The target was a peptide ABC transporter substrate-binding protein from Cyanobacteriota.

Target sequence: MMKNKNTVPDLIRAPIPNAPADRIPIRLLICGAPAGVNRIVHELHVLRFAQAGEWSPPLPSPVEGEVIRILVRYFKPE

Starting antibody Fv, numbered sequentially along each chain: VH: QVQLQESGPGLVKPSQTLSLTCSFSGFSLSTPPIGVGWIRQPSGKGLEWLAHIDSSDKKSYNPSLKSRLTISKDTSKNQVSLKITSVTAADTAVYFCARLYVFYSLIDSWGQGTLVTVSS VL: DIQMTQSTSSLSASVGDRVTITCRASQSVEGVLNWYQQKPGKAVKLLIYWASRLYSGVPSRFSGSGSGTDYTLTISSLQQEDFATYFCQQMRGKPYTFGQGTKLEIK

All structures were computed, and each outcome came from comparing modelled interfaces, not from measurement.

The first design carried heavy P32S in CDR-H1 and was less likely to bind, by the model, than the starting antibody. Serine replaced a rigid proline with a small polar residue, but neither antibody could be placed reliably on the target, so no contact explained the difference. The starting antibody remained the template, the best design so far and the base for further swaps.

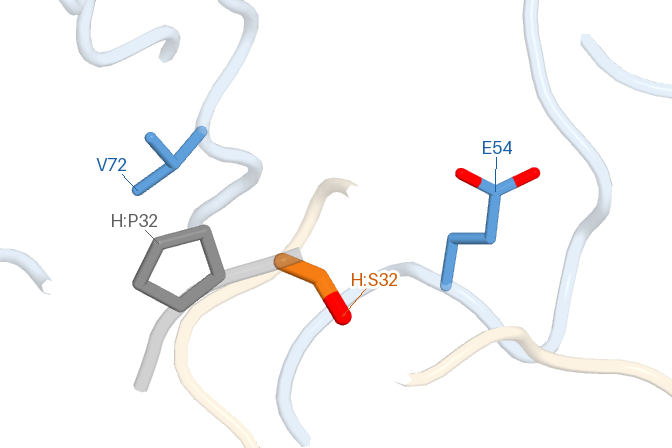
Heavy P32S near target E54 and V72, with the old binder laid onto the new pose, the old side chain gray, the new one orange and target residues blue. Each close-up shows one of several predicted models, with close polar atoms joined by dashes; the description keeps to bonds found in a majority of the models.

Heavy S105L, in CDR-H3, was predicted to improve binding greatly. With serine the model had found no convincing arrangement of the complex, whereas leucine settled against target L59 and P60. Its larger, nonpolar side chain probably anchored the antibody on this hydrophobic stretch of loop. This design became the template.

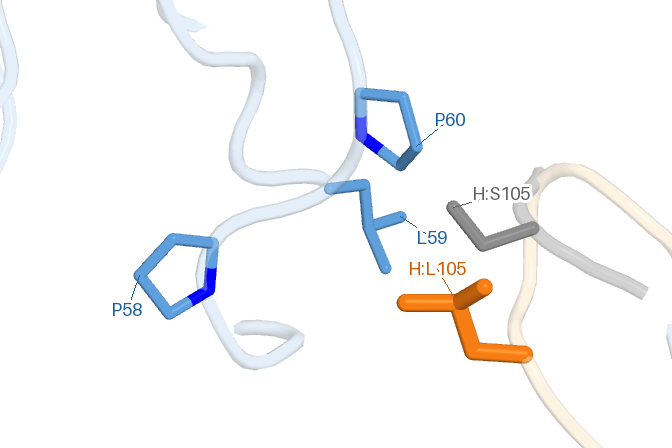
Heavy S105L beside target P58, L59 and P60.

Heavy S56K, in CDR-H2, left predicted binding about the same. The serine had only grazed target N6. The lysine formed a salt bridge with target D10 and hydrogen bonded to the backbone of target K5, while its own backbone bonded to target N4. Heavy K58 also met target N4, but light R92 lost a hydrogen bond to the backbone of target P58. The added polar contacts brought no net benefit, and the swap was not kept.

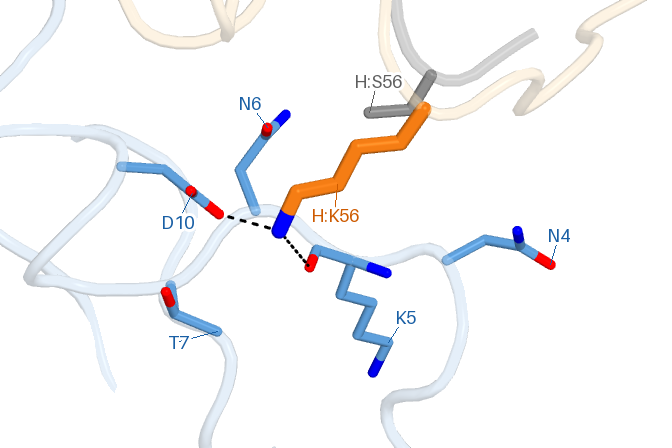
Heavy S56K with target N4, K5, N6 and D10.

Heavy P33G, in CDR-H1, was predicted to stabilize the complex. Proline had rested on target A14, which glycine scarcely reached. Elsewhere, heavy P32 gained contact with target R13 and light R53 with target E54, while heavy L105 left target P60. Removing the proline ring may have let the loop settle more comfortably. The swap was carried forward.

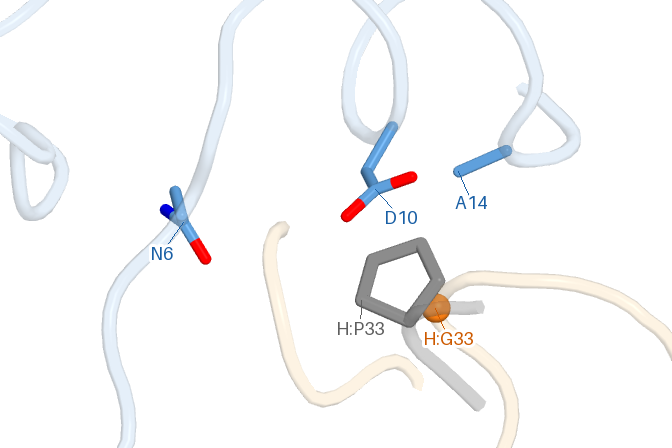
Heavy P33G near target N6, D10 and A14.

With heavy Y101L/L106W, both in CDR-H3, predicted binding was weaker. The tyrosine had lain against target P15 and P17, but its replacement found no lasting partner. Tryptophan at heavy 106 met target P17 as leucine had. Aromatic rings stack well on proline, so losing the tyrosine was a plausible cause, although the paired swaps could not be separated. The template was unchanged.

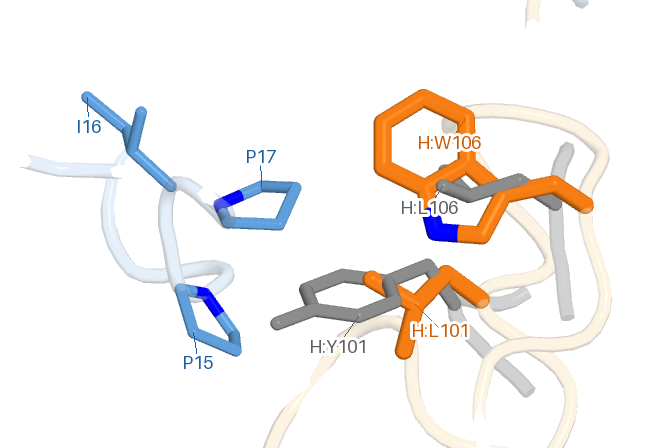
Heavy Y101L/L106W beside target P15, I16 and P17.

Heavy P32H, in CDR-H1, made little difference to predicted binding. Proline had touched target R13, while histidine lay against target D10, R13 and A14 and hydrogen bonded to the aspartate. Heavy Y104 also reached target A14, but heavy F103 lost target L11 and heavy L105 lost target L59. These hydrophobic losses may have offset the gains, and proline was retained.

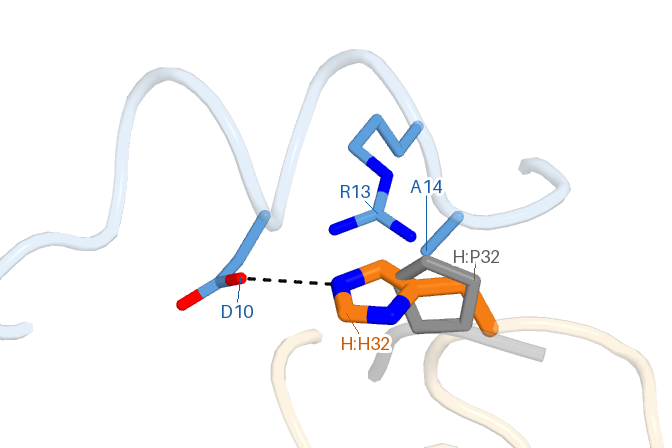
Heavy P32H with target D10, R13 and A14.

Light W50Y, in CDR-L2, was predicted to impair binding severely. Tryptophan had covered target S56 and P57, whereas tyrosine held no consistent contact. The antibody shifted on the target, and light R53 no longer leaned on target E54. An aromatic ring alone was apparently insufficient, and the broader indole seemed to be needed. The swap was discarded.

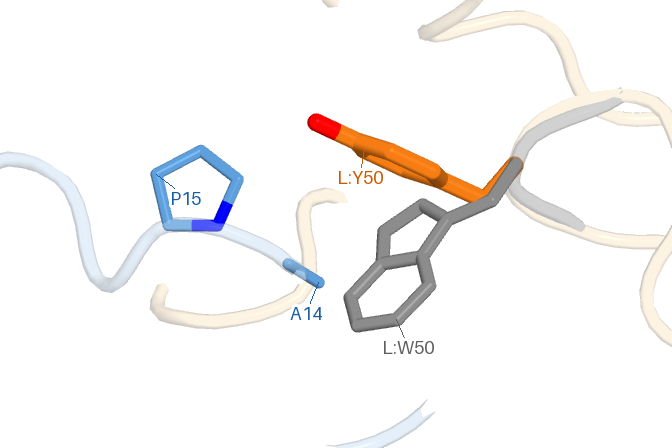
Light W50Y near target A14 and P15, with the old binder laid onto the new pose.

The design with light K94R, in CDR-L3, was about as likely to bind as the template, by the model. Neither side chain engaged the target steadily, and the positive charge was conserved. A new hydrogen bond from light R53 to the backbone of target G53 gave no evident advantage, so lysine stayed.

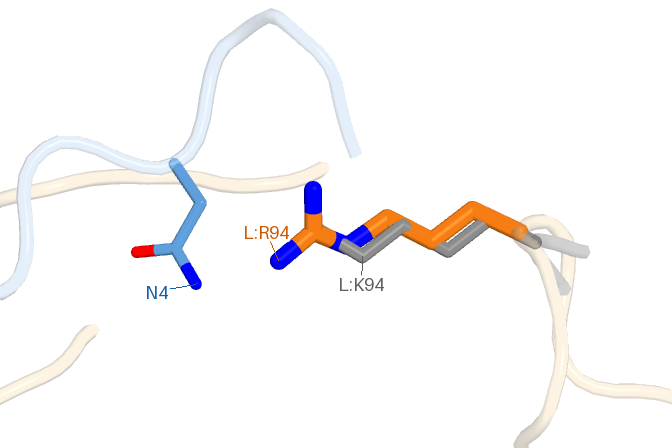
Light K94R near target N4.

Light Y49W, a framework swap, had no appreciable effect on predicted binding. Tyrosine had contacted target P17 and N18, and tryptophan kept only the proline. Meanwhile heavy Y104 gained target I16 and light W50 gained target L59. Either aromatic side chain seemed to serve here, and the template kept its tyrosine.

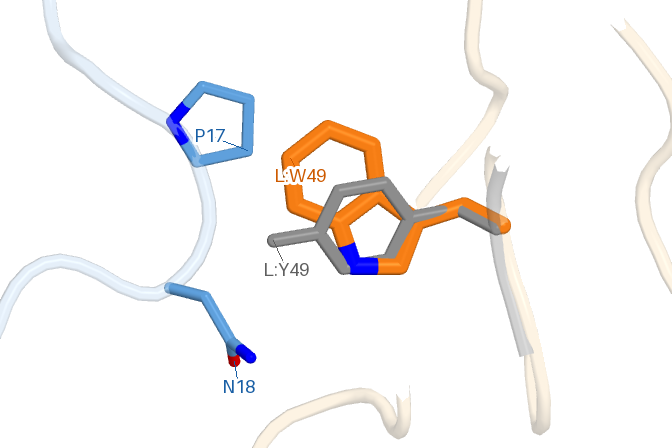
Light Y49W beside target P17 and N18.

Heavy L106K, in CDR-H3, was predicted to destabilize the complex greatly. Lysine still lay against target P17, as leucine had, although heavy I34 lost target P15. New hydrogen bonds from light R53 to the target backbone did not compensate, nor did contact between heavy L105 and target P60. The likely cost was drawing a charge out of water to sit beside a nonpolar ring. Leucine was retained.

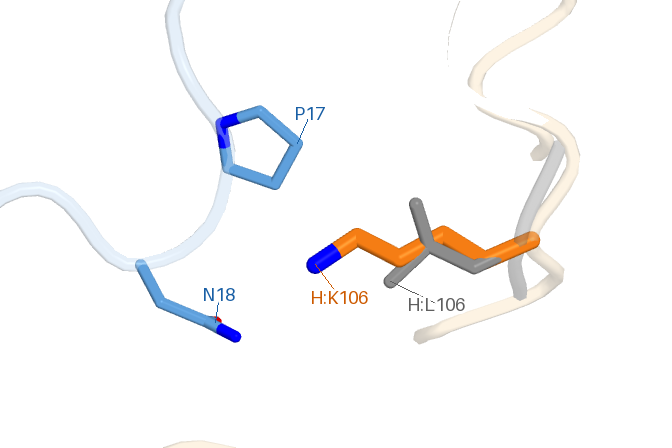
Heavy L106K beside target P17 and N18.

Light Y49S, in the framework, was predicted to impair binding. Serine kept neither of the tyrosine's contacts with target P17 and N18, and light R53 ceased to rest on target E54. Since tryptophan had been tolerated, the position appeared to need a side chain large enough to reach the target loop. The swap was dropped.

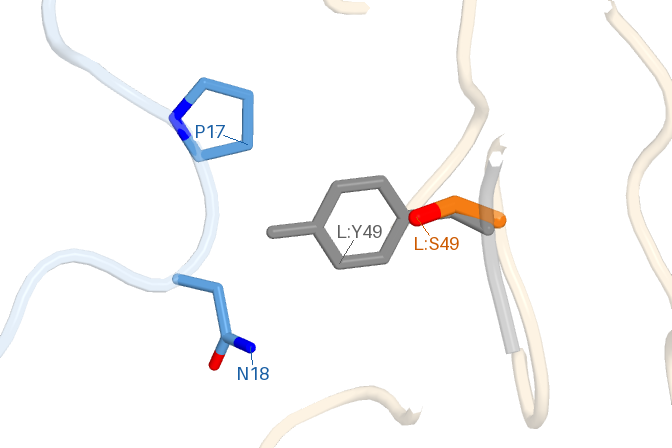
Light Y49S with target P17 and N18.

The design with heavy L105V/light V32T, in CDR-H3 and CDR-L1, was far less likely to bind, by the model. In the template, heavy L105 had touched target L59 and light V32 had touched target P57. After the swaps, no reliable binding arrangement remained. One side chain had become shorter and the other more polar against the same hydrophobic loop, and either or both could have been responsible. Neither was kept.

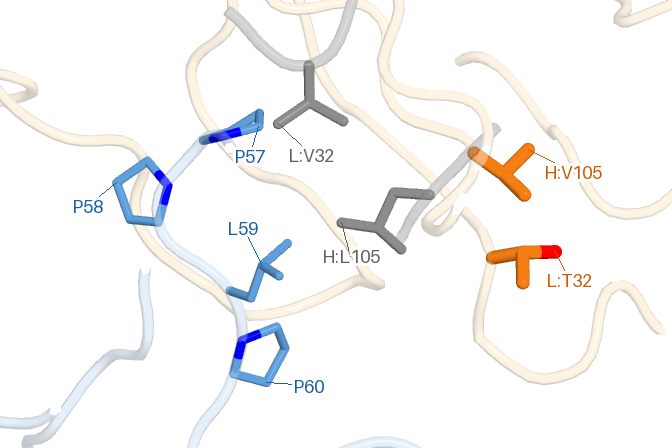
Heavy L105V/light V32T along target P57, P58, L59 and P60.

With heavy L105N alone, predicted binding was far weaker. The leucine had sat against target L59, but with asparagine the model could no longer position the antibody with confidence. Asparagine is close to leucine in size but polar, so this result, like that for the original serine, suggested a need for nonpolar surface. Leucine stayed in the template.

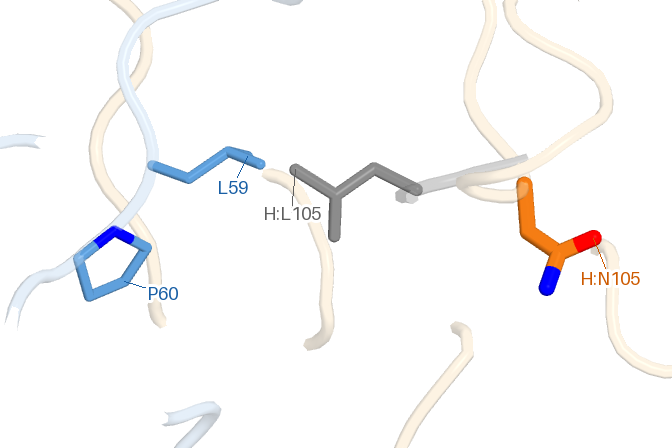
Heavy L105N near target L59 and P60.

Light R53N, in CDR-L2, was predicted to impair binding sharply. Arginine had lain along target E54 and hydrogen bonded to its backbone, whereas asparagine merely brushed target G53. The shorter side chain probably could not span the gap, and it also gave up a positive charge near an acidic residue. The swap was rejected.

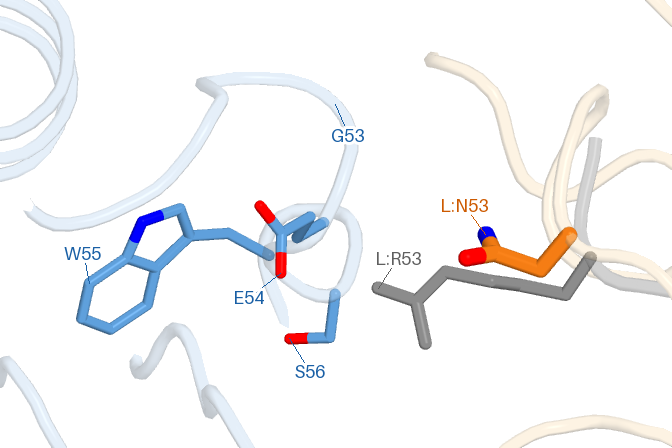
Light R53N with target G53, E54, W55 and S56.

Light L54Y, also in CDR-L2, was predicted to destabilize the complex. Both residues hydrogen bonded to target N18 through their own backbone, so the contacts did not explain the result. The template was left as it was.

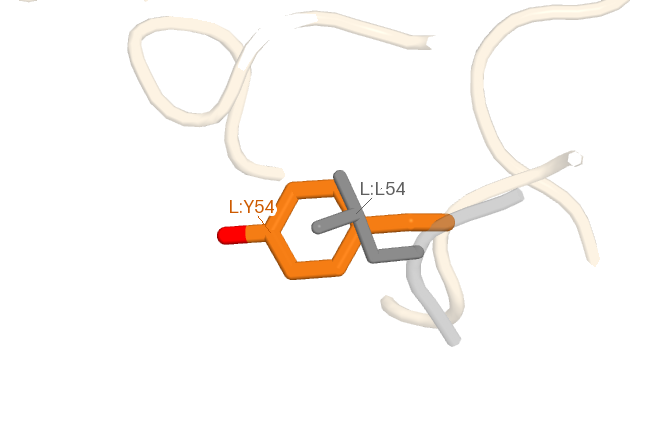
Light L54Y, with no target residue close enough to be drawn.

Heavy G33A/K58Y, in CDR-H1 and CDR-H2, was predicted to improve binding. Alanine, like glycine, only skimmed target A14, and it also grazed target N6. Lysine had touched target N4 and bonded to the backbone of target K3, whereas tyrosine rested on target K5. Heavy F103 exchanged target N6 for target P60 and I68, and heavy Y104 gained target I16, although light R53 lay less closely on target E54. Better hydrophobic packing by CDR-H3 may have supplied the benefit, but neither swap could be credited alone. Both entered the template.

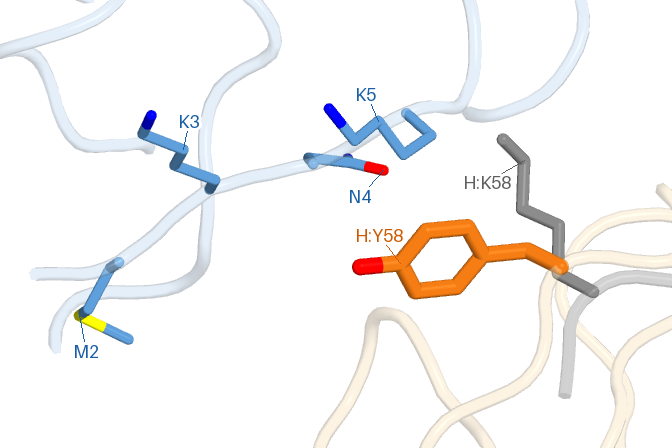
Heavy K58Y beside target M2, K3, N4 and K5.

Heavy Y58I, in CDR-H2, left predicted binding essentially unchanged. Isoleucine met target K5 just as tyrosine had, which suggested that this contact depended on nonpolar bulk more than on a ring or hydroxyl. Tyrosine was retained.

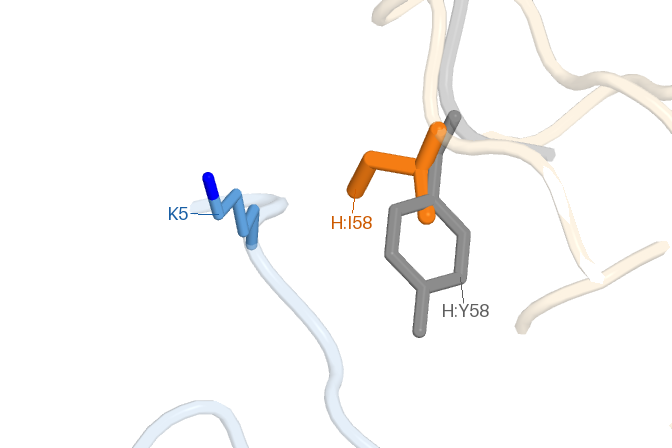
Heavy Y58I beside target K5.

With heavy P32Y/light W50T, in CDR-H1 and CDR-L2, predicted binding was much weaker. Where proline had met target D10 and R13, tyrosine lay against target D10 and A14 and hydrogen bonded to target N6. Threonine lost the tryptophan's hold on target S56 and P57 and hardly reached target G53. The antibody shifted, heavy Y58 left target K5, and heavy F103 traded target P60 and I68 for target N6 and A14. The earlier light W50Y result made loss of the indole the likelier cause, though this pair did not isolate it. Neither swap was kept.

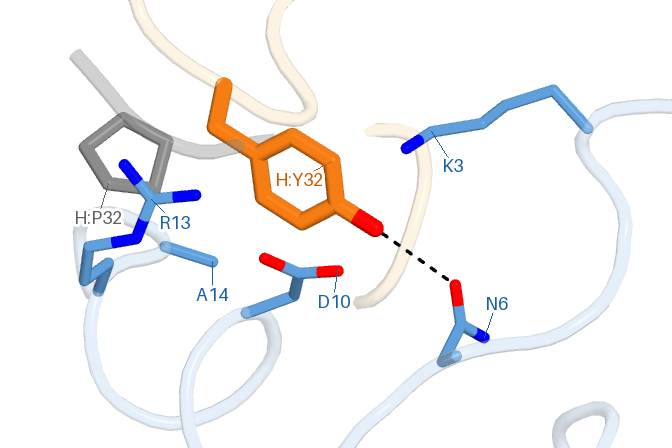
Heavy P32Y with target N6, D10, R13 and A14.

The best design overall differed from the start by heavy P33A/K58Y/S105L. Its predicted binding was far stronger, and its interface was modelled with confidence.

Its sequence was: VH: QVQLQESGPGLVKPSQTLSLTCSFSGFSLSTPAIGVGWIRQPSGKGLEWLAHIDSSDYKSYNPSLKSRLTISKDTSKNQVSLKITSVTAADTAVYFCARLYVFYLLIDSWGQGTLVTVSS VL: DIQMTQSTSSLSASVGDRVTITCRASQSVEGVLNWYQQKPGKAVKLLIYWASRLYSGVPSRFSGSGSGTDYTLTISSLQQEDFATYFCQQMRGKPYTFGQGTKLEIK

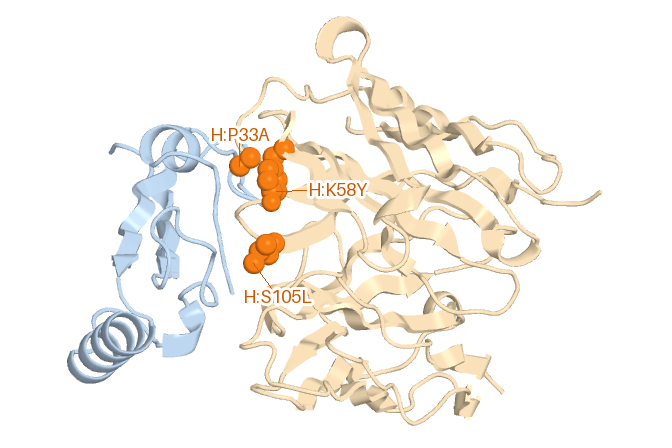
The whole final complex, with the target pale blue, the binder pale orange and side chains that differ from the start as orange spheres.

The predictions favored a binder that covered two proline-rich target loops with hydrophobic and aromatic side chains. On target S56 to P60, the clearest preferences were leucine at heavy 105 and tryptophan at light 50. Light E30 and V32 lay along the same loop, and heavy F103 bridged it to target L11, I68 and I70. On target P15 to N18, the model favored nonpolar leucine at heavy 106 and a large aromatic residue at light 49, accompanied by the rings of heavy Y101 and Y104.

Around this core, the predictions favored arginine at light 53, which reached the backbone of target E54, and leucine over tyrosine at light 54, whose backbone bonded to target N18. They also favored a small residue in place of proline at heavy 33, with tyrosine or isoleucine serving about equally at heavy 58. The changes to avoid were polar residues at heavy 105, a positive charge at heavy 106, and smaller side chains at light 49, 50 and 53. Extra hydrogen bonds or a salt bridge from heavy 32 or 56 brought no predicted gain.